The binder covered a largely hydrophobic surface on a polyketide cyclase from an unclassified Hydrogenophaga, where a leucine-rich helical stretch and neighbouring strands were bordered by loops and a few charged side chains. All structures and outcomes described here were computed predictions, and none was measured at the bench.

Target sequence: MLIEHRITISTPPGPIFQIYADVPHWRQWDPDTRAATLDGPLAAGSRGTLTPTQGNTVPMVVTFADPARGFTVESRIPLLLRMVFEHEMTPLGPSQTEVVHRVTLSGLLSSLIGPALKRQLDAGLPVTLARLKQMAETGSPD

Starting antibody Fv: VH: EVQLQQSGPELVKPGASVKISCKASGYKSTFPLVNWVKQSHGKSLEWIGNILNFRGLISYNQKFKGKATLTVDKSSTTAYMELRSLTSEDSAVYYCTRIGDNSPGMAYWGQGTTLTVSS VL: DIVMTQSHKFMSTSVGDRVSITCKASQDVKNHLAWYQQKPGQSPKLLIYSADSRYTGVPDRFTGSGSGTDFTFTISSVQAEDLAVYYCQQSSGETQTFGGGTKLEIK

Computed backbone of the complex, before any changes:
Amino acid sequence: MLIEHRITISTPPGPIFQIYADVPHWRQWDPDTRAATLDGPLAAGSRGTLTPTQGNTVPMVVTFADPARGFTVESRIPLLLRMVFEHEMTPLGPSQTEVVHRVTLSGLLSSLIGPALKRQLDAGLPVTLARLKQMAETGSPD
Amino acid sequence: EVQLQQSGPELVKPGASVKISCKASGYKSTFPLVNWVKQSHGKSLEWIGNILNFRGLISYNQKFKGKATLTVDKSSTTAYMELRSLTSEDSAVYYCTRIGDNSPGMAYWGQGTTLTVSS
Amino acid sequence: DIVMTQSHKFMSTSVGDRVSITCKASQDVKNHLAWYQQKPGQSPKLLIYSADSRYTGVPDRFTGSGSGTDFTFTISSVQAEDLAVYYCQQSSGETQTFGGGTKLEIK
């Protein structure tokens, strides 16, 4: 199962990645996140936790990060659920970047919870992207 | 081993509400997917819904939207189902269930809670 | 909602017989099908998940087969303790649904 949303931000990728790399402040642009930690920089192999506004804290691992391209994190319930959260940046011009947030679900639980999670993410990801745009373009959270 | 202990039987009047609890022991996962199932006397099983304590994920059978409310206690291993505006049609045995550690099937079942709605 | 139909409400058998219980889905449920046993006065017990996988501790005489819309649950050699109602259940749709049950009676 795949959920994907996108937005165009009127900055180069660098300022957007600085917002992504400020992991303790993710709640400023992601209203579904109450808290986030990493044991190192936003870089492949770093591990941490993500606490949603509702529900238990989940582990996360950064599987990809590039200041020009974005980053990816993965969370799992072993054997039952794999969640991959992609954050892609593609330059469209000197002061324009397309940003794609994509969530992929796989595993045995994906059929049991996937429809509910898709509805939640289809409602929430556009809001997350709009806040990210505002922060990157103005330097101020919404 | 996972065991599910439900609150005891309920005898209530029409129009009342009831809140059934389901407490897990022996729990090894941080992500319990808890299902609730109704069994009316002499009838089959009906799935009411499920709740996962992750991002507030709750799914309801359309038949039970507005009737049932599913919650979990974040500081404990207890799930709850509240049934409101009770009628005699709500009289049944109610089960909480959990999936197995390595399977999507409902491997763990509570002992059941008998609800009797009597005027 | 996906309707699960068990064509036989009752089946009579003898100890040692092979018995098969069928379950038909109104839509493709892939392999997202489970079988449960409910003995009198007890909670249901999971026997088979993912159409053909036995849950931990379930005896080898219990097997499941099928995919898509047509499923079969088989007891290869019925024992006296197999007196129960057997339910199929799908988890492919947003609303999970059970079959009406098949009561296995021992002659």
């Amino acid at each position: 199962m795949l959920i994907e949303h996108r937005i165009t931000i009127s900055t180069p990728p660098g300022p957007i990645f600085q917002i992504y790399a400020d992991v303790p402040h993710w709640r400023q642009w992601d209203p579904d996140t109450r808290a986030a930690t990493l044991d190192g920089p936003l870089a492949a192999g770093s591990r941490g936790t993500l606490t949603p506004t509702q529900g238990n804290t989940v582990p996360m691992v950064v599987t990809f990060a590039d200041p020009a391209r974005g980053f990816t994190v993965e969370s799992r319930i072993p054997l039952l659920l794999r969640m991959v959260f992609e954050h892609e940046m593609t330059p469209l011009g000197p002061s324009q970047t397309e940003v794609v947030h994509r969530v992929t679900l796989s595993g045995l639980l994906s059929s049991l919870i996937g429809p509910a999670l898709k509805r939640q993410l289809d409602a929430g990801l556009p809001v997350t992207l709009a806040r990210l745009k505002q922060m990157a373009e103005t330097g101020s959270p919404d | 081993e996972v065991q599910l202990q439900q609150s005891g039987p309920e005898l209530v009047k029409p129009g009342a509400s009831v809140k059934i609890s389901c407490k897990a022991s022996g729990y090894k996962s941080t992500f319990p997917l808890v299902n609730w199932v109704k069994q009316s006397h002499g009838k089959s099983l009906e799935w009411i819904g499920n709740i996962l304590n992750f991002r507030g994920l709750i799914s309801y059978n359309q038949k039970f939207k507005g009737k049932a409310t599913l919650t979990v206690d974040k500081s404990s291993t207890t799930a709850y189902m509240e049934l409101r505006s009770l009628t005699s049609e709500d009289s049944a045995v109610y089960y909480c269930t959990r999936i197995g550690d390595n399977s999507p099937g409902m491997a763990y079942w509570g002992q059941g809670t008998t609800l009797t709605v009597s005027s | 909602d996906i309707v699960m139909t068990q064509s036989h409400k009752f089946m009579s058998t003898s100890v040692g017989d092979r018995v098969s219980i069928t379950c038909k889905a109104s839509q493709d449920v892939k392999n997202h099908l489970a079988w449960y046993q409910q003995k009198p006065g007890q909670s249901p017990k999971l026997l088979i998940y993912s159409a053909d996988s036995r849950y931990t501790g379930v005896p080898d005489r219990f097997t499941g087969s099928g995919s898509g819309t047509d499923f079969t649950f088989t007891i290869s050699s019925v024992q006296a303790e197999d007196l129960a109602v057997y339910y199929c259940q799908q988890s492919s749709g947003e609303t999970q649904t059970f079959g009406g049950g098949t009561k296995l009676e021992i002659k």

Binder residues carry the prefix H: (heavy) or L: (light), target residues carry none, and numbering is sequential along each chain. Each variant was made from, and compared with, the best design so far, called the parent sequence.

The first variant was H:L52F + L:G93S. H:Leu52 had rested against Ile113, while L:Gly93 had no steady contact. The variant ranked better and became the parent sequence. H:Phe52 reached Ile77, Leu81 and Leu109 as well as Ile113, and L:Ser93 grazed Ser111 and Leu112. The larger ring probably filled this hydrophobic patch more completely, although neither edit was tested alone.

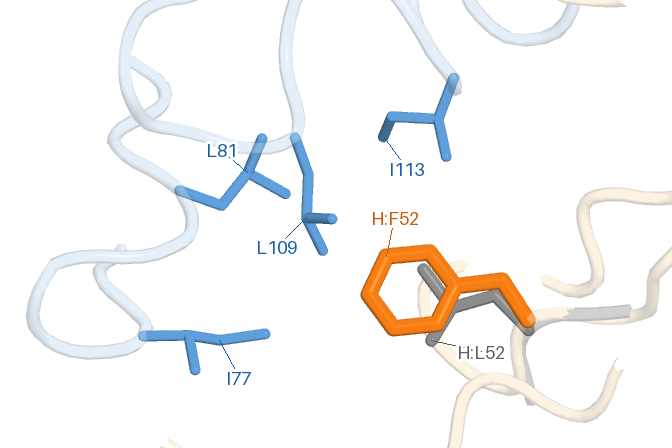
H:L52F is shown with Ile77, Leu81, Leu109 and Ile113, with the old side chain gray, the new one orange and target residues blue. In every panel, a dashed line is a polar contact in that particular model; a bond that most other predictions lack is treated as absent in the text.

In H:N102E + H:S103G + L:H32F, the asparagine had packed against Leu79, the serine had brushed Leu80 and Leu108, and the histidine had grazed Ser111. This variant was expected to be a stronger binder and was carried forward. L:Phe32 packed against Leu108 and H:Pro104 gained Leu109, while H:Glu102 and H:Gly103 made only light contacts. Better cover of these leucines was a plausible cause.

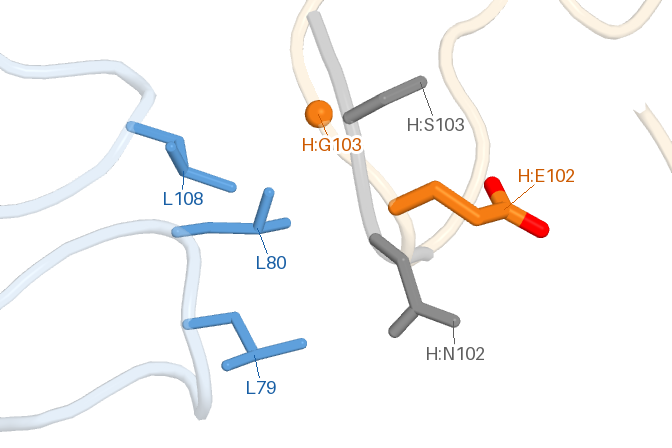
H:N102E + H:S103G is shown with Leu79, Leu80 and Leu108.

H:F31L + H:I58T + L:S92A replaced a ring lying on Val58 and Ile77, an isoleucine skimming Ala116 and Arg119, and a serine with a backbone hydrogen bond to Ser111. It ranked about the same, so the parent sequence stayed. H:Leu31 found no steady contact, and hydrogen bonds to Asn56 and Ser111 disappeared. The contacts did not explain why these losses cost so little.

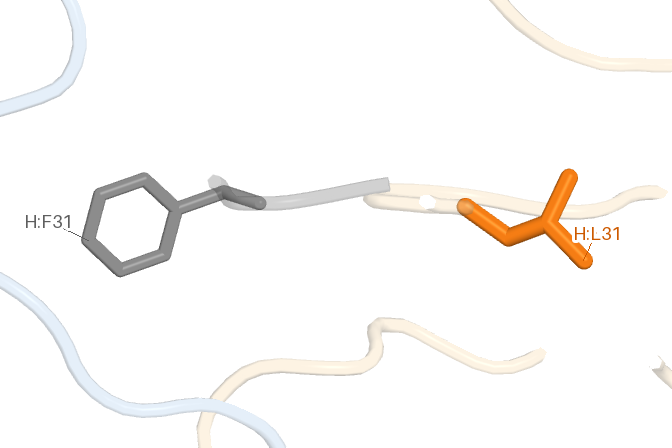
H:F31L is shown with the old binder laid onto the new pose and no target residue close enough to draw.

Next came H:F31W + H:P32L + H:L57K. H:Phe31 had covered Val58 and Ile77, H:Pro32 had brushed Asn56, and H:Leu57 had lain along Ile113, Ala116, Leu117 and Gln120. The variant ranked far worse and was dropped. It could not be placed reliably on the target. A charge against the mostly nonpolar helix face was one likely problem, and the bulk of tryptophan another.

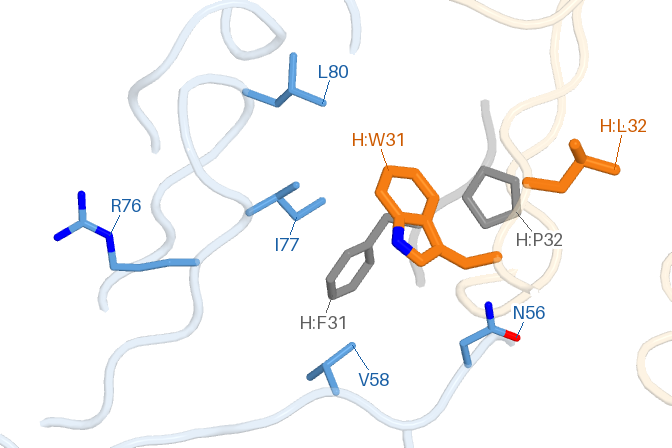
H:F31W + H:P32L is laid onto the parent pose beside Asn56, Val58, Arg76, Ile77 and Leu80.

H:E102M + L:S92N + L:E94I altered a light contact with Leu80 and Leu108, the serine bonded to Ser111, and a glutamate that packed against Pro115 and formed a salt bridge with Arg119. A far weaker binder was predicted, and the edits were discarded. L:Ile94 kept Pro115 but could not pair with Arg119, and H:Thr30 and H:Phe31 also lost contacts. The missing charge pair may have helped hold the binder in position.

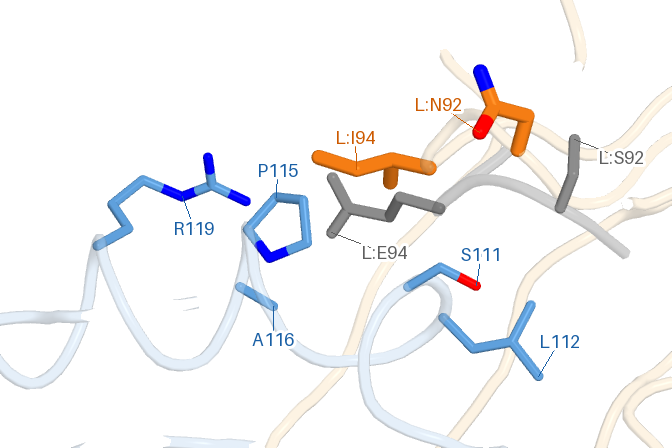
L:E94I + L:S92N is shown with Ser111, Leu112, Pro115, Ala116 and Arg119.

H:F31V + H:R55G + H:I58T revisited the ring on Val58 and Ile77 and the isoleucine near Arg119. It also removed H:Arg55, which had a salt bridge to Asp32, packing against Pro52, and hydrogen bonds to Gln54 and Gln120. The ranking was essentially unchanged, and the parent sequence was retained. H:Gly55 preserved backbone bonds to Gln54 and Gln120, H:Val31 met Leu80, and H:Thr58 gained a backbone bond to Arg119. Together these may have offset the lost salt bridge.

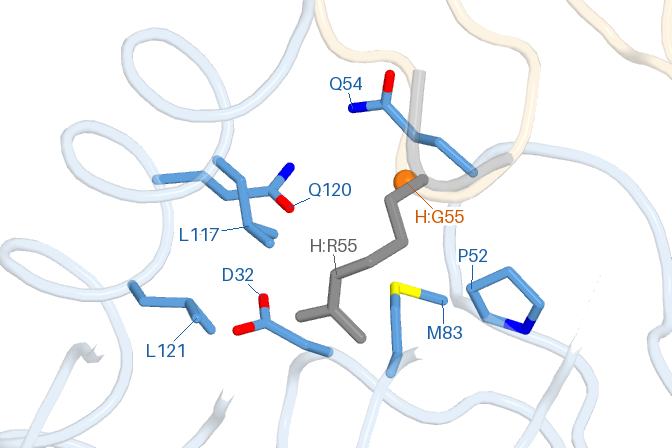
H:R55G is shown with Asp32, Pro52, Gln54, Met83 and Gln120 among the target residues.

Before H:G56L + H:S59N + L:F32P, the glycine had lightly touched Gln54 and Gly55, the serine had skimmed Ala116 and Arg119, and the phenylalanine had covered Leu108. The combination ranked far worse and was set aside. No dependable pose emerged. Proline may have distorted its loop while giving up Leu108, or leucine may have suited the polar target loop poorly.

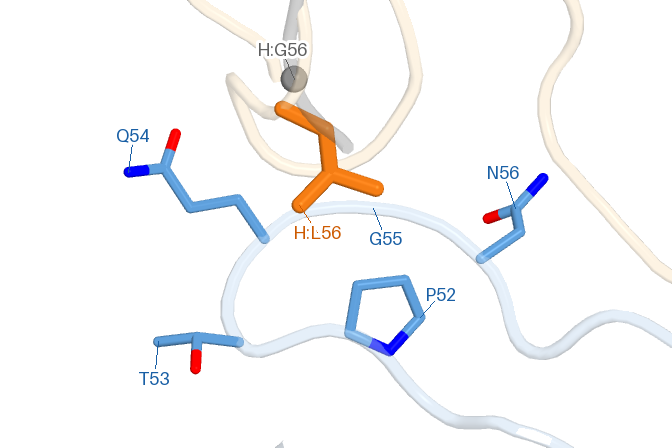
H:G56L is laid onto the parent pose beside Pro52 through Asn56.

H:I99E + H:D101N + L:S91G changed an isoleucine packed against Leu109, an aspartate at the edge of Pro78, Leu79 and Leu80, and a serine grazing Ser111 and Leu112. Expected to be a far weaker binder, it was not kept. Its placement was uncertain, but a carboxylate beside Leu109 would probably have lost water without finding a charged partner.

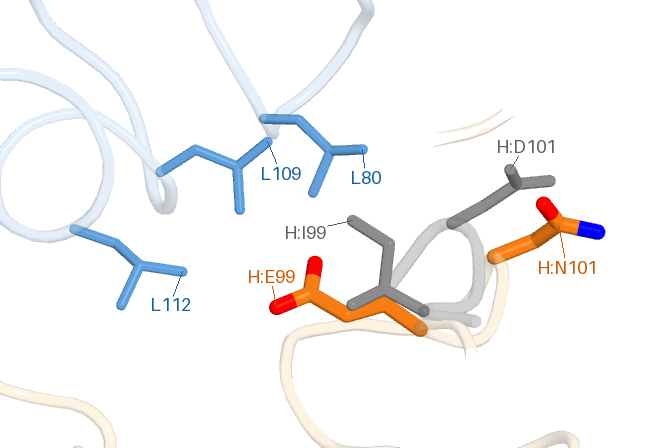
H:D101N + H:I99E is laid onto the parent pose beside Leu80, Leu109 and Leu112.

H:F54G + L:S92R replaced the ring seated on Pro52, Val58 and Met83, along with the serine bonded to Ser111. This pair ranked far worse and was rejected. The prediction settled on no clear arrangement. Glycine presumably left a hydrophobic hollow empty, though the long arginine could also have interfered.

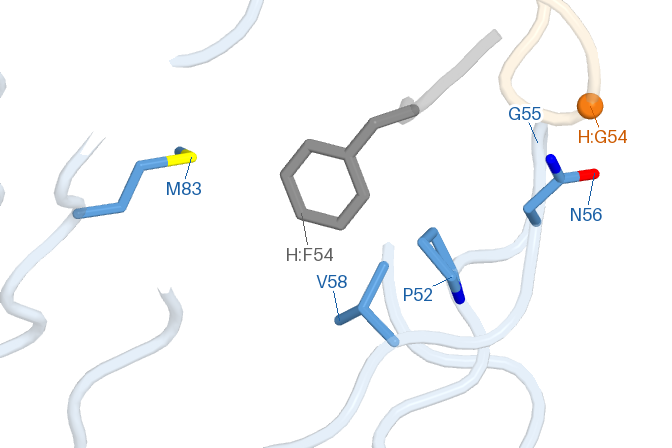
H:F54G is laid onto the parent pose beside Pro52, Gly55, Asn56, Val58 and Met83.

In H:T30A + H:P32M + H:D101Y, the threonine had made a backbone hydrogen bond to Asn56, the proline had brushed that residue, and the aspartate had bordered Pro78 through Leu80. The variant ranked worse, leaving the parent sequence in place. H:Ala30 kept the backbone bond, but the methionine and tyrosine added little. L:Phe32 lost Leu108, H:Pro104 lost Leu109 and H:Asn53 lost a bond to Asn56, which perhaps outweighed new contacts by H:Leu33 and L:Ser91.

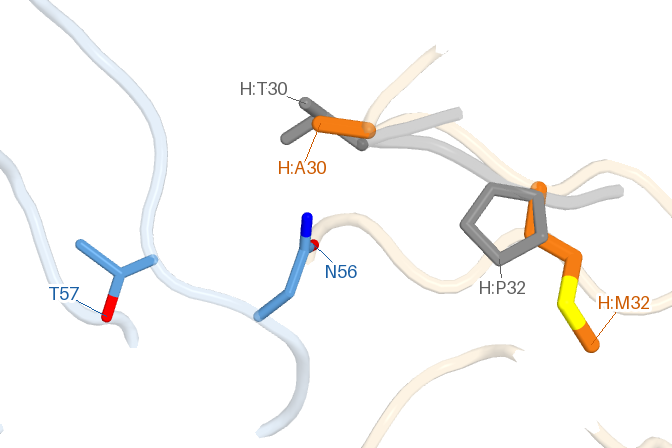
H:T30A + H:P32M is shown with Asn56 and Thr57.

H:N53L + H:I99W + L:F32V exchanged an asparagine hydrogen-bonded to Asn56 and the residues packed against Leu109 and Leu108. It was expected to be a far weaker binder and went no further. With no trustworthy pose, the cause remained open. Leucine could offer no side-chain hydrogen bond, tryptophan may have been too large, and valine may have been too short.

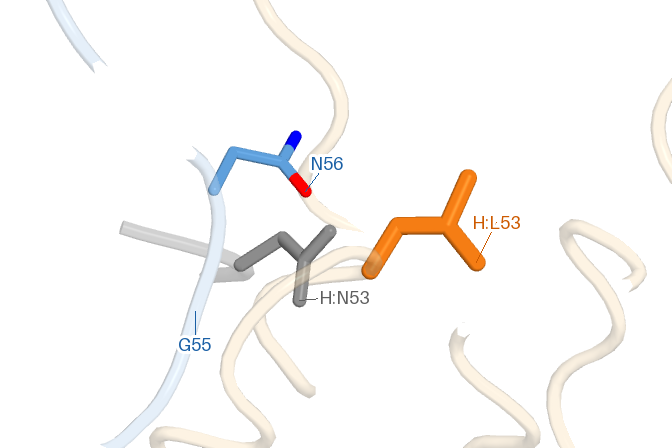
H:N53L is laid onto the parent pose beside Gly55 and Asn56.

H:F52Q + H:R55I + H:G103Y altered the ring on Leu81, Leu109 and Ile113, the arginine paired with Asp32, and a glycine close to Leu80, Leu108 and Leu109. The result ranked far worse and was discarded. H:Gln52 only grazed Ile113, H:Ile55 met Met83 but made none of arginine's polar contacts, and H:Tyr103 merely brushed Leu80. Since an earlier variant had tolerated losing the salt bridge, the lost aromatic packing or backbone bonds seemed likelier causes.

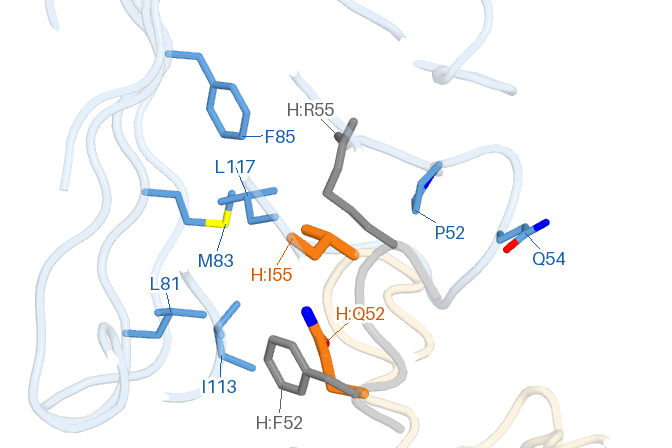
H:R55I + H:F52Q is shown with Pro52, Gln54, Leu81, Met83, Phe85, Ile113 and Leu117.

H:F31L + H:P32S + H:G56N changed the ring on Val58 and Ile77, the proline near Asn56, and the glycine near Gln54 and Gly55. It ranked better and became the parent sequence. This time H:Leu31 held Val58 and Ile77, and H:Asn56 packed against Gln54, although hydrogen bonds from H:Asn53 and L:Ser92 were partly or wholly lost. H:Ser32 had no steady contact but may have let the loop seat the leucine. The gain could not be assigned to one edit.

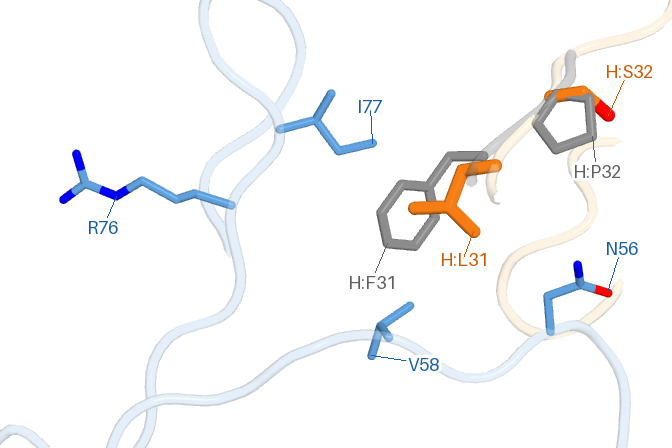
H:F31L + H:P32S is shown with the target's Asn56, Val58, Arg76 and Ile77.

H:S59F + L:S93G replaced serines in slight contact with the helix, the first at Ala116 and Arg119 and the second at Ser111 and Leu112. The prediction was for a far weaker binder, so neither edit was kept. H:Phe59 only skimmed Arg119, L:Gly93 had no steady contact, L:Phe32 lost Leu108, and H:Pro104 moved from Leu109 to Leu108. These modest shifts did not clearly explain so large a drop.

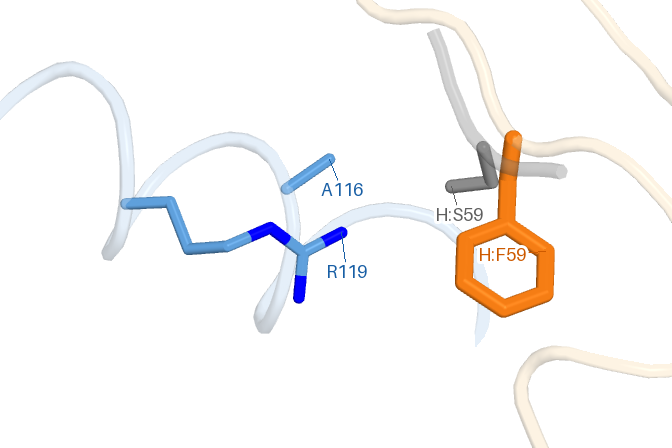
H:S59F is shown with Ala116 and Arg119.

With H:G103S + L:F32Y, the edits fell on the glycine bordering Leu80, Leu108 and Leu109 and the ring covering Leu108. The variant ranked about level with the parent sequence, which stayed. L:Tyr32 still packed against Leu108, joined by H:Pro104, and H:Ser103 remained peripheral. Either aromatic ring apparently suited this site.

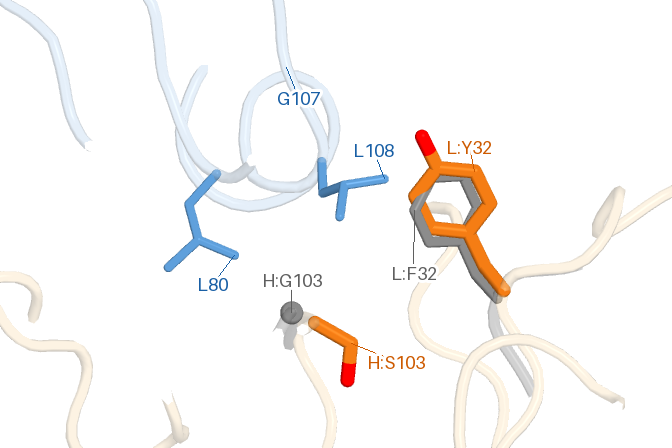
H:G103S + L:F32Y is shown with Leu80, Gly107 and Leu108.

H:L33Y + H:R55E + L:S92G changed a leucine lightly touching Leu109, Leu112 and Ile113, the arginine paired with Asp32, and a serine grazing Ser111. It ranked far worse and was not adopted. No reliable complex was predicted. Glutamate may have been repelled by Asp32, a penalty glycine had not faced, and tyrosine may have crowded the helix.

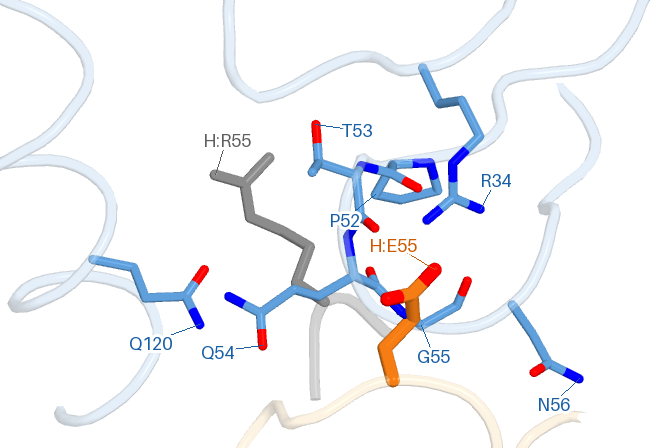
H:R55E is laid onto the parent pose beside Arg34, Pro52 through Asn56, and Gln120.

The best design overall carried H:F31L + H:P32S + H:L52F + H:G56N + H:N102E + H:S103G + L:H32F + L:G93S. It ranked far better than the start, and its interface was predicted with confidence.

Final design: VH: EVQLQQSGPELVKPGASVKISCKASGYKSTLSLVNWVKQSHGKSLEWIGNIFNFRNLISYNQKFKGKATLTVDKSSTTAYMELRSLTSEDSAVYYCTRIGDEGPGMAYWGQGTTLTVSS VL: DIVMTQSHKFMSTSVGDRVSITCKASQDVKNFLAWYQQKPGQSPKLLIYSADSRYTGVPDRFTGSGSGTDFTFTISSVQAEDLAVYYCQQSSSETQTFGGGTKLEIK

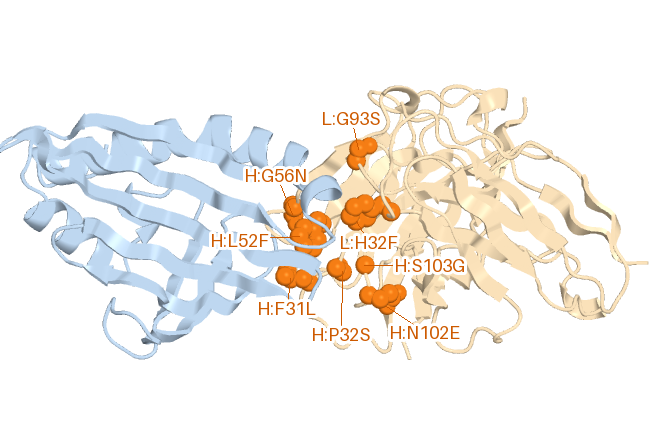
The final complex is shown with the target pale blue, the binder pale orange and side chains that differ from the start as orange spheres.

Because edits always came in groups, preferences at single positions remained inferences. The predictions favored a hydrophobic centre, with aromatic rings at H:52 against Leu81 and Ile113, at H:54 against Pro52, Val58 and Met83, and at L:32 against Leu108. Aliphatic residues completed it: H:Leu31 on Val58 and Ile77, H:Leu57 along the helix, and H:Ile99 and H:Pro104 on Leu109. At the rim they favored polar partners, with H:Asn53 at the target's Asn56, H:Asn56 at Gln54, and L:Glu94 paired with Arg119. H:Arg55 paired with Asp32, though its backbone bonds to Gln54 and Gln120 may have mattered more.

The predictions disfavored variants that put charges at H:57 or H:99, removed the central aromatic rings, reversed the charge at H:55 or removed it at L:94. Variants with bulky rings at the lightly touching positions H:33, H:59, H:101 and H:103 also ranked worse.